Antibody mutations against a Cro/C1-type helix-turn-helix domain

The starting design is an antibody Fv modelled against a Cro/C1-type helix-turn-helix domain protein from an unclassified Caudoviricetes virus. Every structure and every effect on binding here is a computed estimate, and none has been measured.

Target sequence: MKSNKMNIPVSINVCCAKHGKSKKEFAEFLGIKSQTLSNWLGGRTKPNIFQLEMMAAFFEMTIDEFIKIGA

Starting design: VH: EVQLVESGGGLIQPGGSLRLSCAASGFTFETVLMSWVRQAPGKGLEWVSVIYSEVLIIYADSVKGRFTISRDNSKNTLYLQMSSLRAEDTAVYYCARRTAKGLLYWGQGTMVTVSS VL: DIQMTQSPFTLSASVGDRVTITCRASQSVSSLLNWYQQKPGKAPKLLIYAISKLQSGVPSRFSGSESGTDFTLTISSLQPEDFATYYCQQYYGGILTFGQGTKVEIK

Predicted starting complex, target first:
């Protein structure tokens, strides 16, 4: 069964791997602490819309394209 | 081929306003974080502002409240509306495209001179 | 909050010299540290990104390294076309910060 839910942790992991970017580089670009990123990846907290825009900008795609990667 | 062409520079009196444009071609404009960087004569590089979308806009403290960055994705054009101009705003203004590596693509710059 | 202090301001050298330029960050959040070259009347050119990675087309005589909060650009054997001004630059939280620049001049 195919899920229609977005999965931001998967989008982050896949895009970092595809673009050869470390989690440290990603966090620095967003201006966040490593614990904040860990909480997102573990599903404990969710990024806000500004932070999602920063993620899409970092990987040079639209926010829709970024979200679809994890879906 | 990626091209960025700035225009709109000129001589203006203190307190005046000026709008810079940057025409972009050779890439998908709407997915790219665009920046303005300036350089006063004989001085170093100073970042001015960045835009991705209406949500993601950031300004340097030196220009906050006086400059407005915008983009028109249908025209592949970046803008910088400058107001309340001061002598210290005198500089060559570059538009630059951010890539995953950094500011890889730069325009030729447009000169803004703020003088009586 | 992040400041980049670049040294020296001016450096005089001869063709063939090993040249070292240093950039010091006020904090160790500098994985996205870049180096640019700028010649008079021209826009800056990206040389090195992510501390030590060479941009395509940049000669291998250029290298970048880090030790703590110190970042170094090295030109192993200076060539005539390398006389220029060099800038370090950092990203953090979408904000770009440039060093003051180092002008490399012919001796």
């Amino acid at each position: 069964m195919k899920s229609n839910k977005m999965n931001i942790p998967v989008s982050i992991n896949v895009c970092c791997a595809k673009h050869g970017k470390s989690k440290k580089e990603f966090a620095e670009f967003l201006g966040i602490k490593s614990q904040t990123l860990s909480n997102w990846l573990g599903g404990r907290t969710k990024p806000n819309i500004f932070q999602l825009e920063m993620m899409a900008a970092f990987f040079e795609m639209t926010i829709d394209e970024f979200i679809k990667i994890g879906a | 081929e990626v091209q960025l062409v700035e225009s709109g520079g000129g001589l203006i009196q203190p307190g005046g306003s000026l709008r810079l444009s940057c025409a972009a071609s050779g890439f998908t404009f709407e997915t790219v974080l665009m920046s303005w960087v300036r350089q006063a004569p004989g001085k170093g590089l100073e970042w001015v502002s960045v835009i991705y979308s209406e949500v993601l806009i950031i300004y340097a403290d030196s220009v906050k409240g006086r400059f407005t960055i915008s983009r028109d994705n249908s025209k592949n054009t970046l803008y910088l509306q400058m107001s309340s101009l001061r002598a210290e705003d005198t500089a060559v203004y570059y538009c630059a495209r951010r890539t995953a590596k950094g500011l890889l693509y730069w325009g030729q710059g447009t000169m803004v001179t703020v003088s009586s | 909050d992040i400041q980049m202090t670049q040294s020296p301001f001016t450096l005089s050298a001869s063709v063939g010299d090993r040249v070292t330029i240093t950039c010091r960050a006020s904090q160790s959040v500098s994985s996205l540290l870049n180096w640019y070259q700028q010649k008079p009347g021209k826009a800056p050119k990206l040389l090195i990104y992510a501390i030590s990675k060479l941009q395509s087309g940049v000669p291998s005589r250029f290298s970048g390294s880090e030790s703590g909060t110190d970042f170094t650009l090295t030109i192993s054997s200076l060539q005539p076309e390398d006389f220029a001004t060099y800038y370090c630059q950092q990203y953090y939280g979408g904000i770009l910060t440039f060093g003051q620049g180092t002008k490399v001049e012919i001796k």

Numbering runs sequentially along each chain. Residues called heavy or light belong to the antibody.

Heavy CDR-H2 lies along the target helix bearing F50, E53, M54, A56 and A57. Heavy CDR-H1 and CDR-H3 reach the loop at target E60 and M61, and the light chain meets a second helix around target E28 and F29. This design is our initial reference, and each candidate is built from the current reference and compared with it.

For heavy R97->Y + light S31->K, the predicted verdict is detrimental. Heavy R97 forms a salt bridge with target E60, which the uncharged tyrosine cannot replace. Light K31 gives up serine's hydrogen bonds to target E28 and instead rests against target E28 and F29, bonding backbone to backbone with the latter. The pose also shifts, so neither mutation can be singled out.

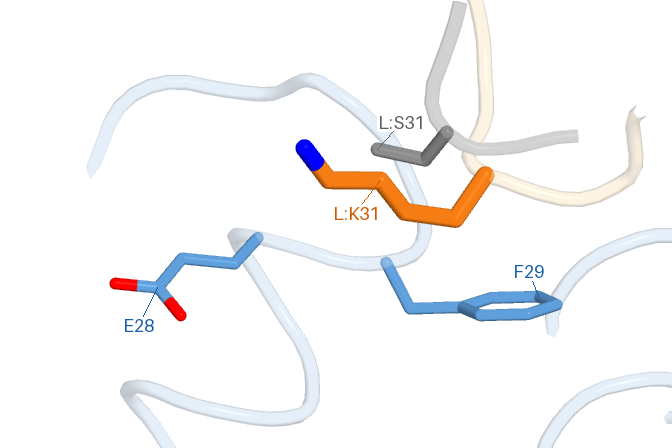
Light S31->K near target E28 and F29, with the old binder laid onto the new pose, the old side chain gray, the new one orange and target residues blue. Here and below, any dashes link polar atoms that lie close in one sampled model; the discussion ignores those that don't recur across predictions.

Light K53->Q produces about the same predicted binding. Neither residue holds a steady target contact in this design, which probably explains why the charge is dispensable.

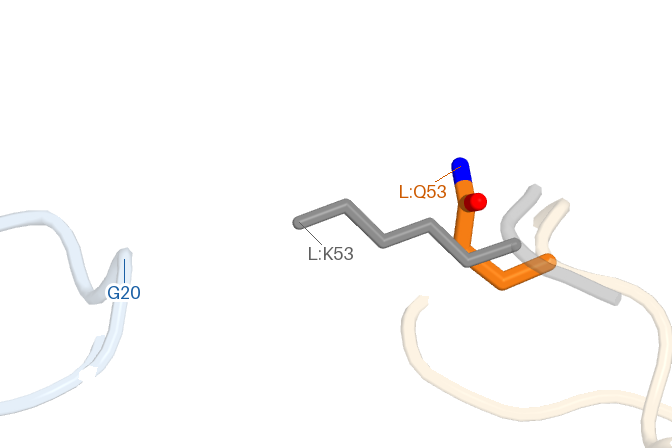
Light K53->Q, shown with target G20.

Relative to the reference, light L32->G hardly alters the modelled association. Leucine lies against target E25 and F29, whereas glycine only grazes target E28. A new hydrogen bond from light S30 to target K24 may compensate.

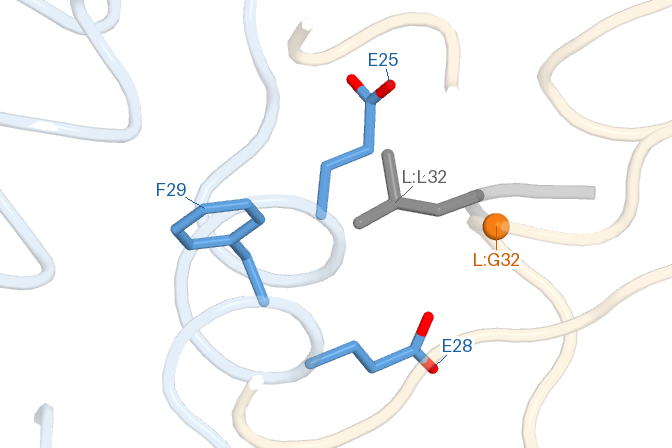
Light L32->G beside target E25, E28 and F29.

Predicted affinity for heavy E30->R + heavy V55->I goes up, and this candidate becomes the reference. Heavy I55 covers target F50 and E53 just as valine does. Heavy E30 has no steady contact, and arginine only brushes target T62, so the contacts explain little. Plausibly, a positive charge suits the neighborhood of acidic target E60 and E65 better than a negative one.

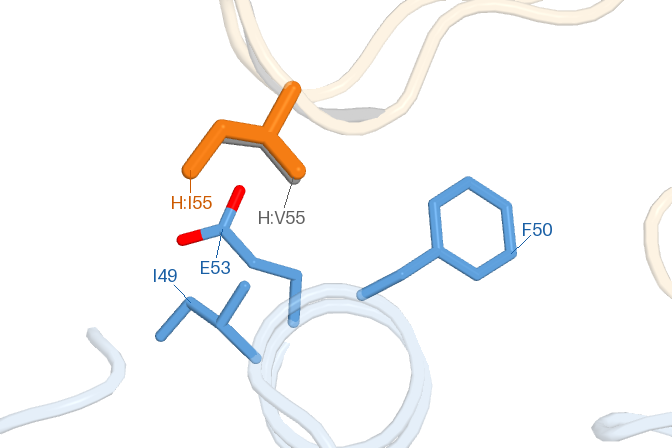
Heavy V55->I beside target I49, F50 and E53.

Heavy I58->F + heavy T99->H seems to diminish predicted affinity greatly. Heavy F58 still meets target F50, and heavy H99, like threonine, scarcely reaches target E60. The losses lie elsewhere: heavy I55 leaves target F50, and heavy A100 loses its backbone hydrogen bonds to target K21 and E60. The larger rings may be displacing their neighbors.

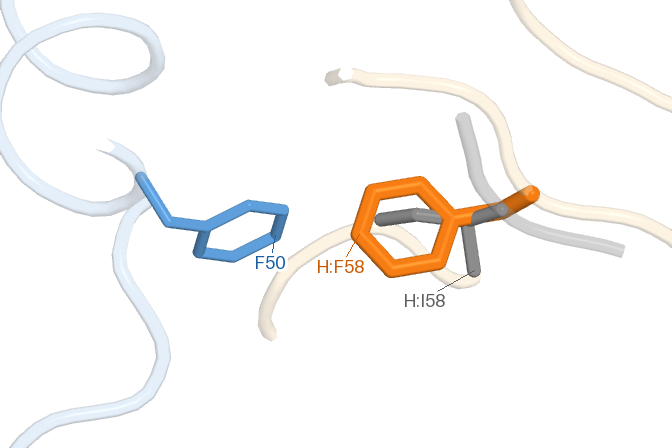
Heavy I58->F beside target F50.

Carrying heavy T31->I + heavy Y52->H + light G93->Q, the antibody is predicted to bind better, and all three mutations enter the reference. Heavy I31 extends threonine's contact with target M61 to E60. Heavy H52 keeps tyrosine's contacts with target A56, A57 and the M61 backbone, while its polar ring adds a hydrogen bond to target E53. Light Q93 trades glycine's backbone bonds with target E28 and F29 for contact with target G31 and a bond to its backbone.

Nearby, light Y91 gains a hydrogen bond to the target F29 backbone, and heavy I55 moves from target F50 to I49. Heavy R98 loosens from target F29, and heavy A100 releases target K21. The gain belongs to the set as a whole.

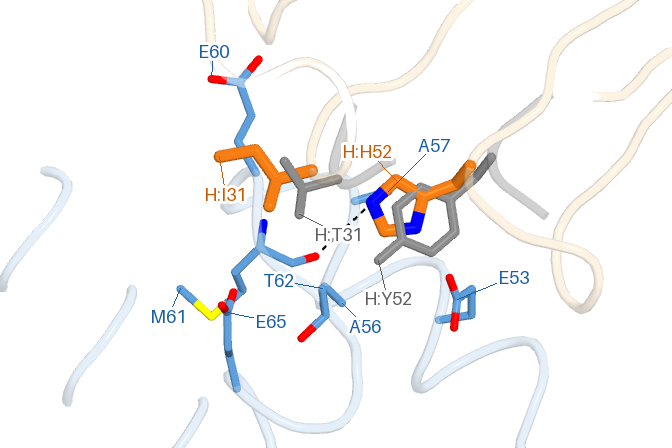
Heavy Y52->H and heavy T31->I among target E53, A56, A57, E60, M61, T62 and E65.

For heavy I55->V, the computed effect is negligible, so isoleucine stays. Both residues rest on target I49 and E53. The extra carbon appears to matter little, which hints that heavy R30 supplied the earlier gain, although the background has since changed.

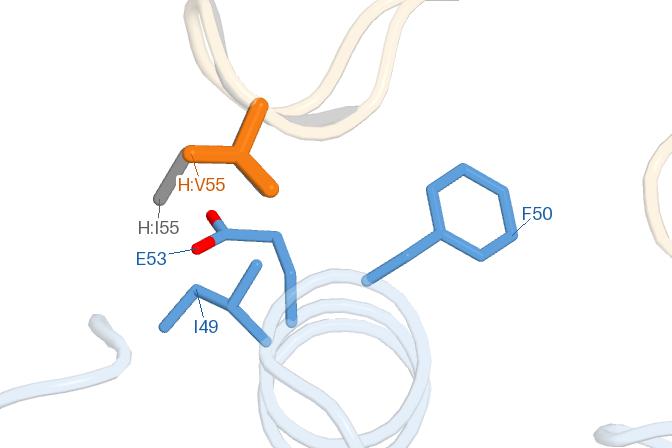
Heavy I55->V beside target I49, F50 and E53.

Heavy S53->P + heavy I55->V + heavy R98->Q produces much weaker predicted binding. Proline has no hydroxyl to keep serine's hydrogen bond with target E53, and heavy Q98 loses arginine's faint contacts. Heavy V55 shifts toward target F50, while heavy E54 comes close to the like-charged target E53. Heavy I31 leaves target E60 and M61, and the salt bridge that heavy R30 makes with target E65 in the reference breaks. Since valine alone is tolerated, proline distorting the loop is a reasonable suspicion.

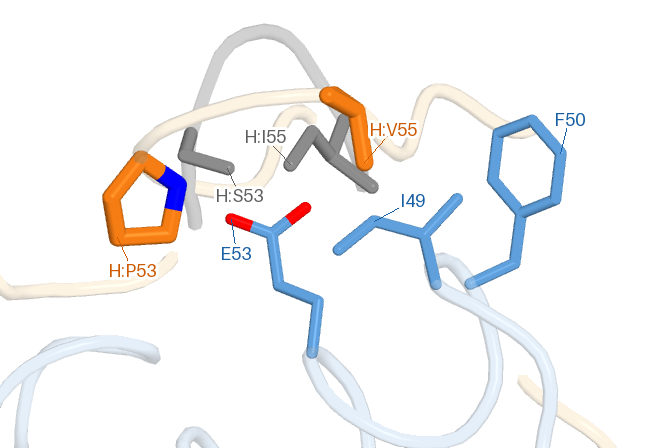
Heavy I55->V and heavy S53->P beside target I49, F50 and E53.

Against the reference, heavy L56->Q sharply weakens the modelled association. Leucine nestles among target F50, E53 and M54, and with glutamine the complex can no longer be placed reliably. This single mutation suggests that the largely hydrophobic patch needs a nonpolar partner, since burying an amide costs its hydrogen bonds to water.

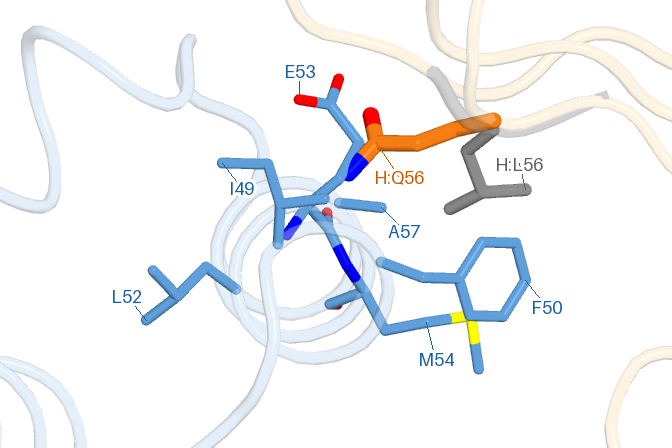
Heavy L56->Q, with the variant laid onto the earlier design's pose, among target I49, F50, L52, E53, M54 and A57.

Predicted affinity for heavy I31->K stays about the same, and the mutation is not kept. Lysine retains the contact with target M61 and forms a salt bridge with target E65, while heavy V32 takes over at target E60. An added salt bridge need not help, perhaps because exposed charges are already well solvated.

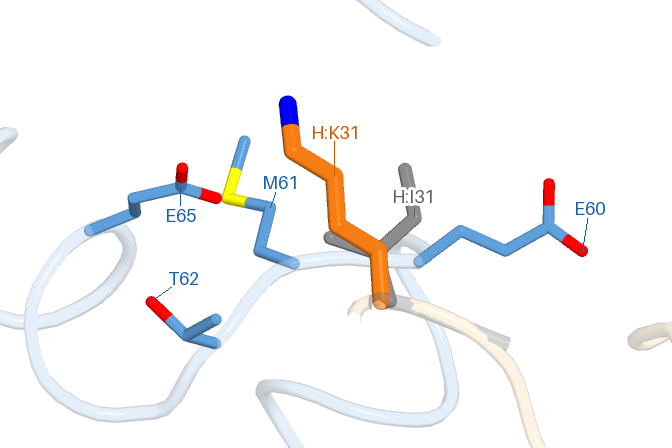
Heavy I31->K near target E60, M61, T62 and E65.

Heavy R30->K + heavy S53->Y + light L32->N is expected to diminish affinity severely. Heavy K30 keeps the charge but loses the bridge to target E65. Heavy Y53 abandons the bond with target E53 and lies against target T62, and light N32 only skims target E28 and F29. Heavy H52 and light Y91 also lose their bonds to the target backbone. Because light position 32 earlier tolerates glycine, the heavy mutations are the likelier causes.

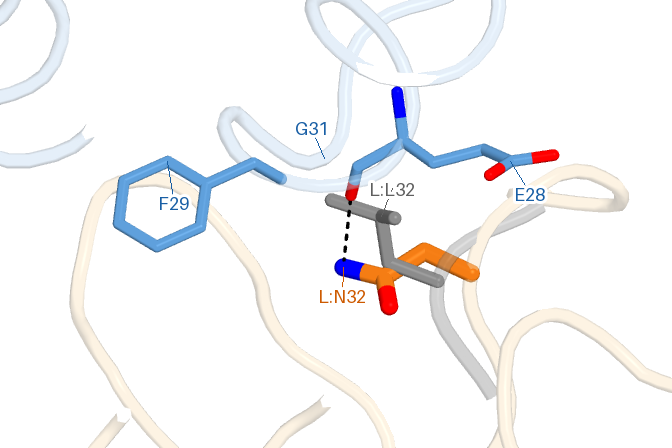
Light L32->N near target E28, F29 and G31, with the old binder laid onto the new pose.

With heavy S53->T + heavy T99->R + light Y91->I, the antibody is predicted to bind far worse. Heavy T53 preserves the hydrogen bond to target E53, and heavy R99 adds a salt bridge with target E60. Light I91, however, loses both the ring contact with target F29 and the bond to its backbone, and light Q93 loses its bond to target G31. These light-chain losses may outweigh the new charge pair.

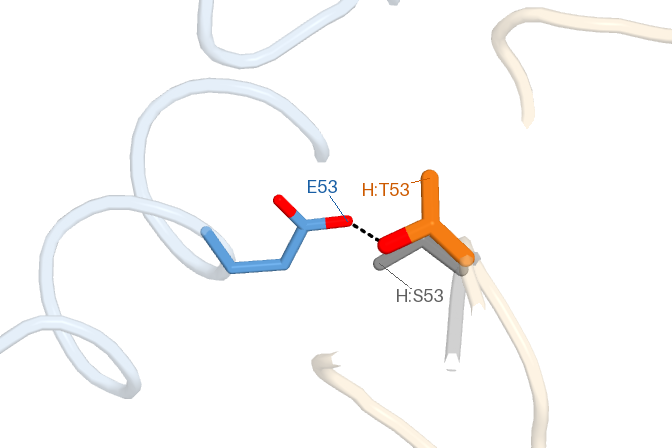
Heavy S53->T beside target E53.

For heavy R30->Y + heavy S53->Q + light L32->T, the predicted verdict is strongly detrimental. Heavy Y30 cannot keep the salt bridge with target E65, and heavy Q53 leaves target E53 for T62. Light T32 touches target E28 as leucine does. Despite some new contacts, heavy H52, light S31 and light Y91 each lose a hydrogen bond. Again, a larger residue at heavy position 53 accompanies a disrupted network.

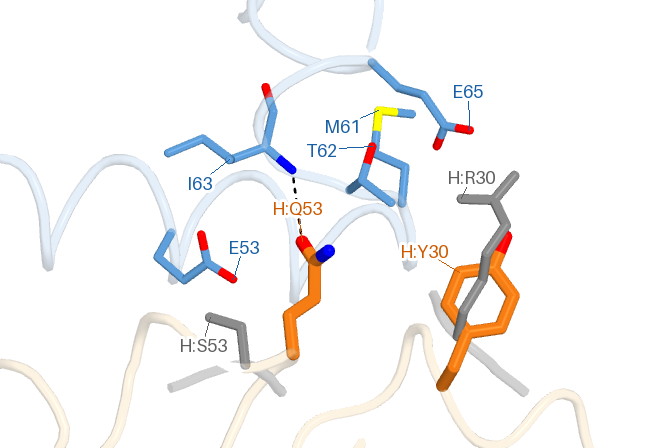
Heavy S53->Q and heavy R30->Y near target E53, M61, T62, I63 and E65.

Heavy H52->G + heavy T99->F + light Y91->E produces far weaker predicted binding. Glycine removes the ring that rests on target A56 and A57 and bonds to target E53 and M61. Light E91 loses its hold on target F29, and heavy F99 makes only glancing contact there. The pose changes, plausibly because both chains lose an anchor at once.

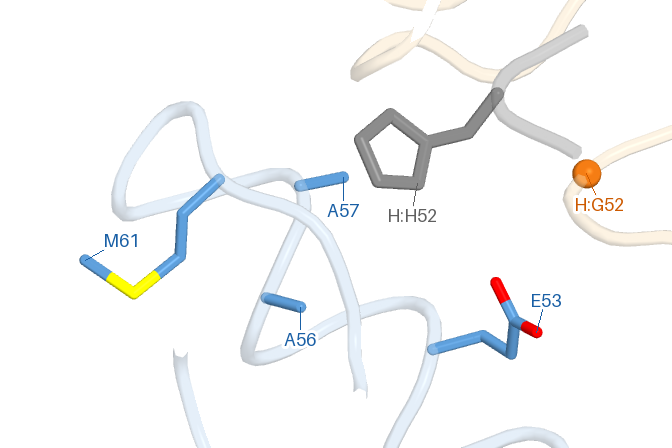
Heavy H52->G near target E53, A56, A57 and M61.

Relative to the reference, heavy R98->L strengthens the modelled association and is carried forward. Arginine here only grazes target F29 and E60, and leucine only grazes E60, but heavy V32 gains contact with target E60 and light Y92 with target G31. Replacing a long, charged side chain that has no firm partner may let its neighbors settle, though the direct contacts do not explain the gain.

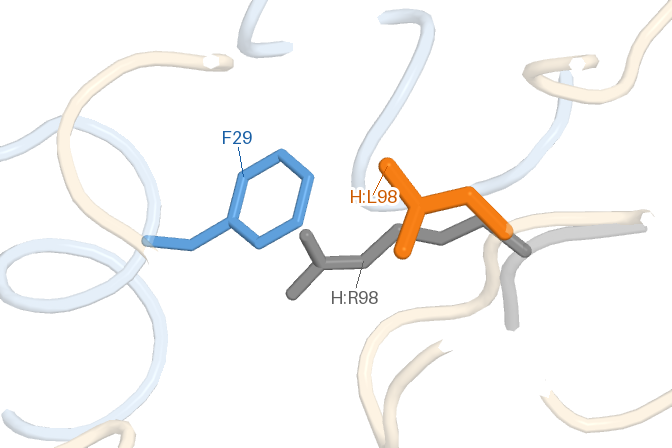
Heavy R98->L near target F29.

Predicted affinity for light Q93->Y is essentially unchanged, so glutamine stays. Tyrosine gives up the contact and hydrogen bond at target G31 and lies against target F50 instead, apparently an even exchange.

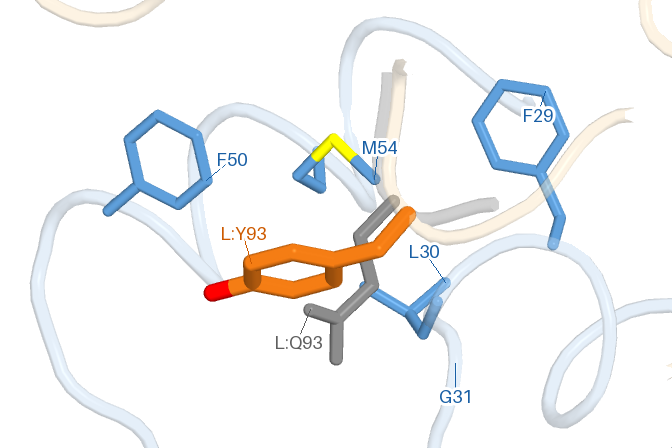
Light Q93->Y among target F29, L30, G31, F50 and M54.

Heavy I31->T + heavy L33->Y + heavy I55->V seems to diminish predicted affinity. Heavy T31 keeps the contacts with target E60 and M61 and adds a bond to the E60 backbone. Heavy Y33 still meets target F29 and A57, and heavy V55 still meets target I49 and E53. Yet light Y91 loses its bond to the target F29 backbone, possibly because the bulkier heavy Y33 crowds that site.

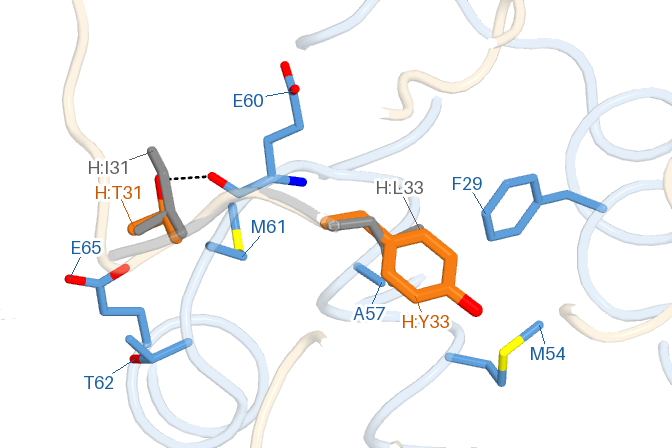
Heavy I31->T and heavy L33->Y among target F29, M54, A57, E60, M61, T62 and E65.

The best design overall carries heavy E30->R + heavy T31->I + heavy Y52->H + heavy V55->I + heavy R98->L + light G93->Q. It is predicted to bind far better than the starting design, with a confidently modelled interface.

Final design: VH: EVQLVESGGGLIQPGGSLRLSCAASGFTFRIVLMSWVRQAPGKGLEWVSVIHSEILIIYADSVKGRFTISRDNSKNTLYLQMSSLRAEDTAVYYCARLTAKGLLYWGQGTMVTVSS VL: DIQMTQSPFTLSASVGDRVTITCRASQSVSSLLNWYQQKPGKAPKLLIYAISKLQSGVPSRFSGSESGTDFTLTISSLQPEDFATYYCQQYYQGILTFGQGTKVEIK

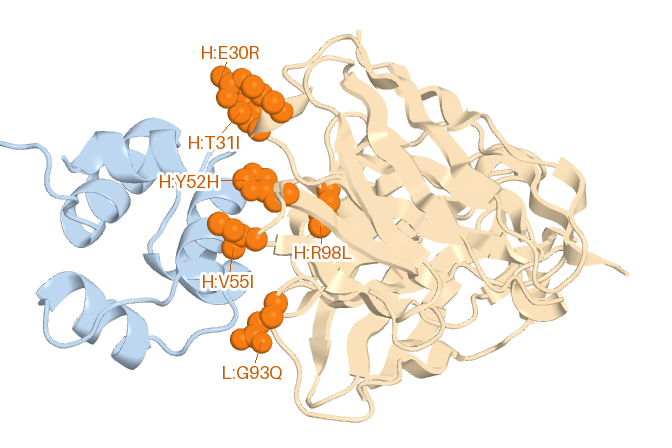
The whole final complex, with the target pale blue, the binder pale orange and side chains that differ from the start as orange spheres.

The predictions favor a nonpolar center over target F29, F50, M54 and A57. Heavy L56 has the clearest individual support, flanked by heavy L33, heavy I58 and either isoleucine or valine at heavy 55. Around this center they favor well-placed hydrogen bonds: heavy H52 to target E53 and the M61 backbone, a small hydroxyl residue at heavy 53 to target E53, and light Y91 to the target F29 backbone. At the acidic edge, they favor heavy R30 and R97 paired with target E65 and E60, and leucine over arginine at heavy 98. Heavy 31 and light 32 and 93 allow some variety.

The predictions disfavor glutamine at heavy 56. With less certainty, because the mutations come in groups, they also disfavor proline or large residues at heavy 53, aromatic rings at heavy 33, 58 or 99, and any change that costs light Y91 its bond to target F29.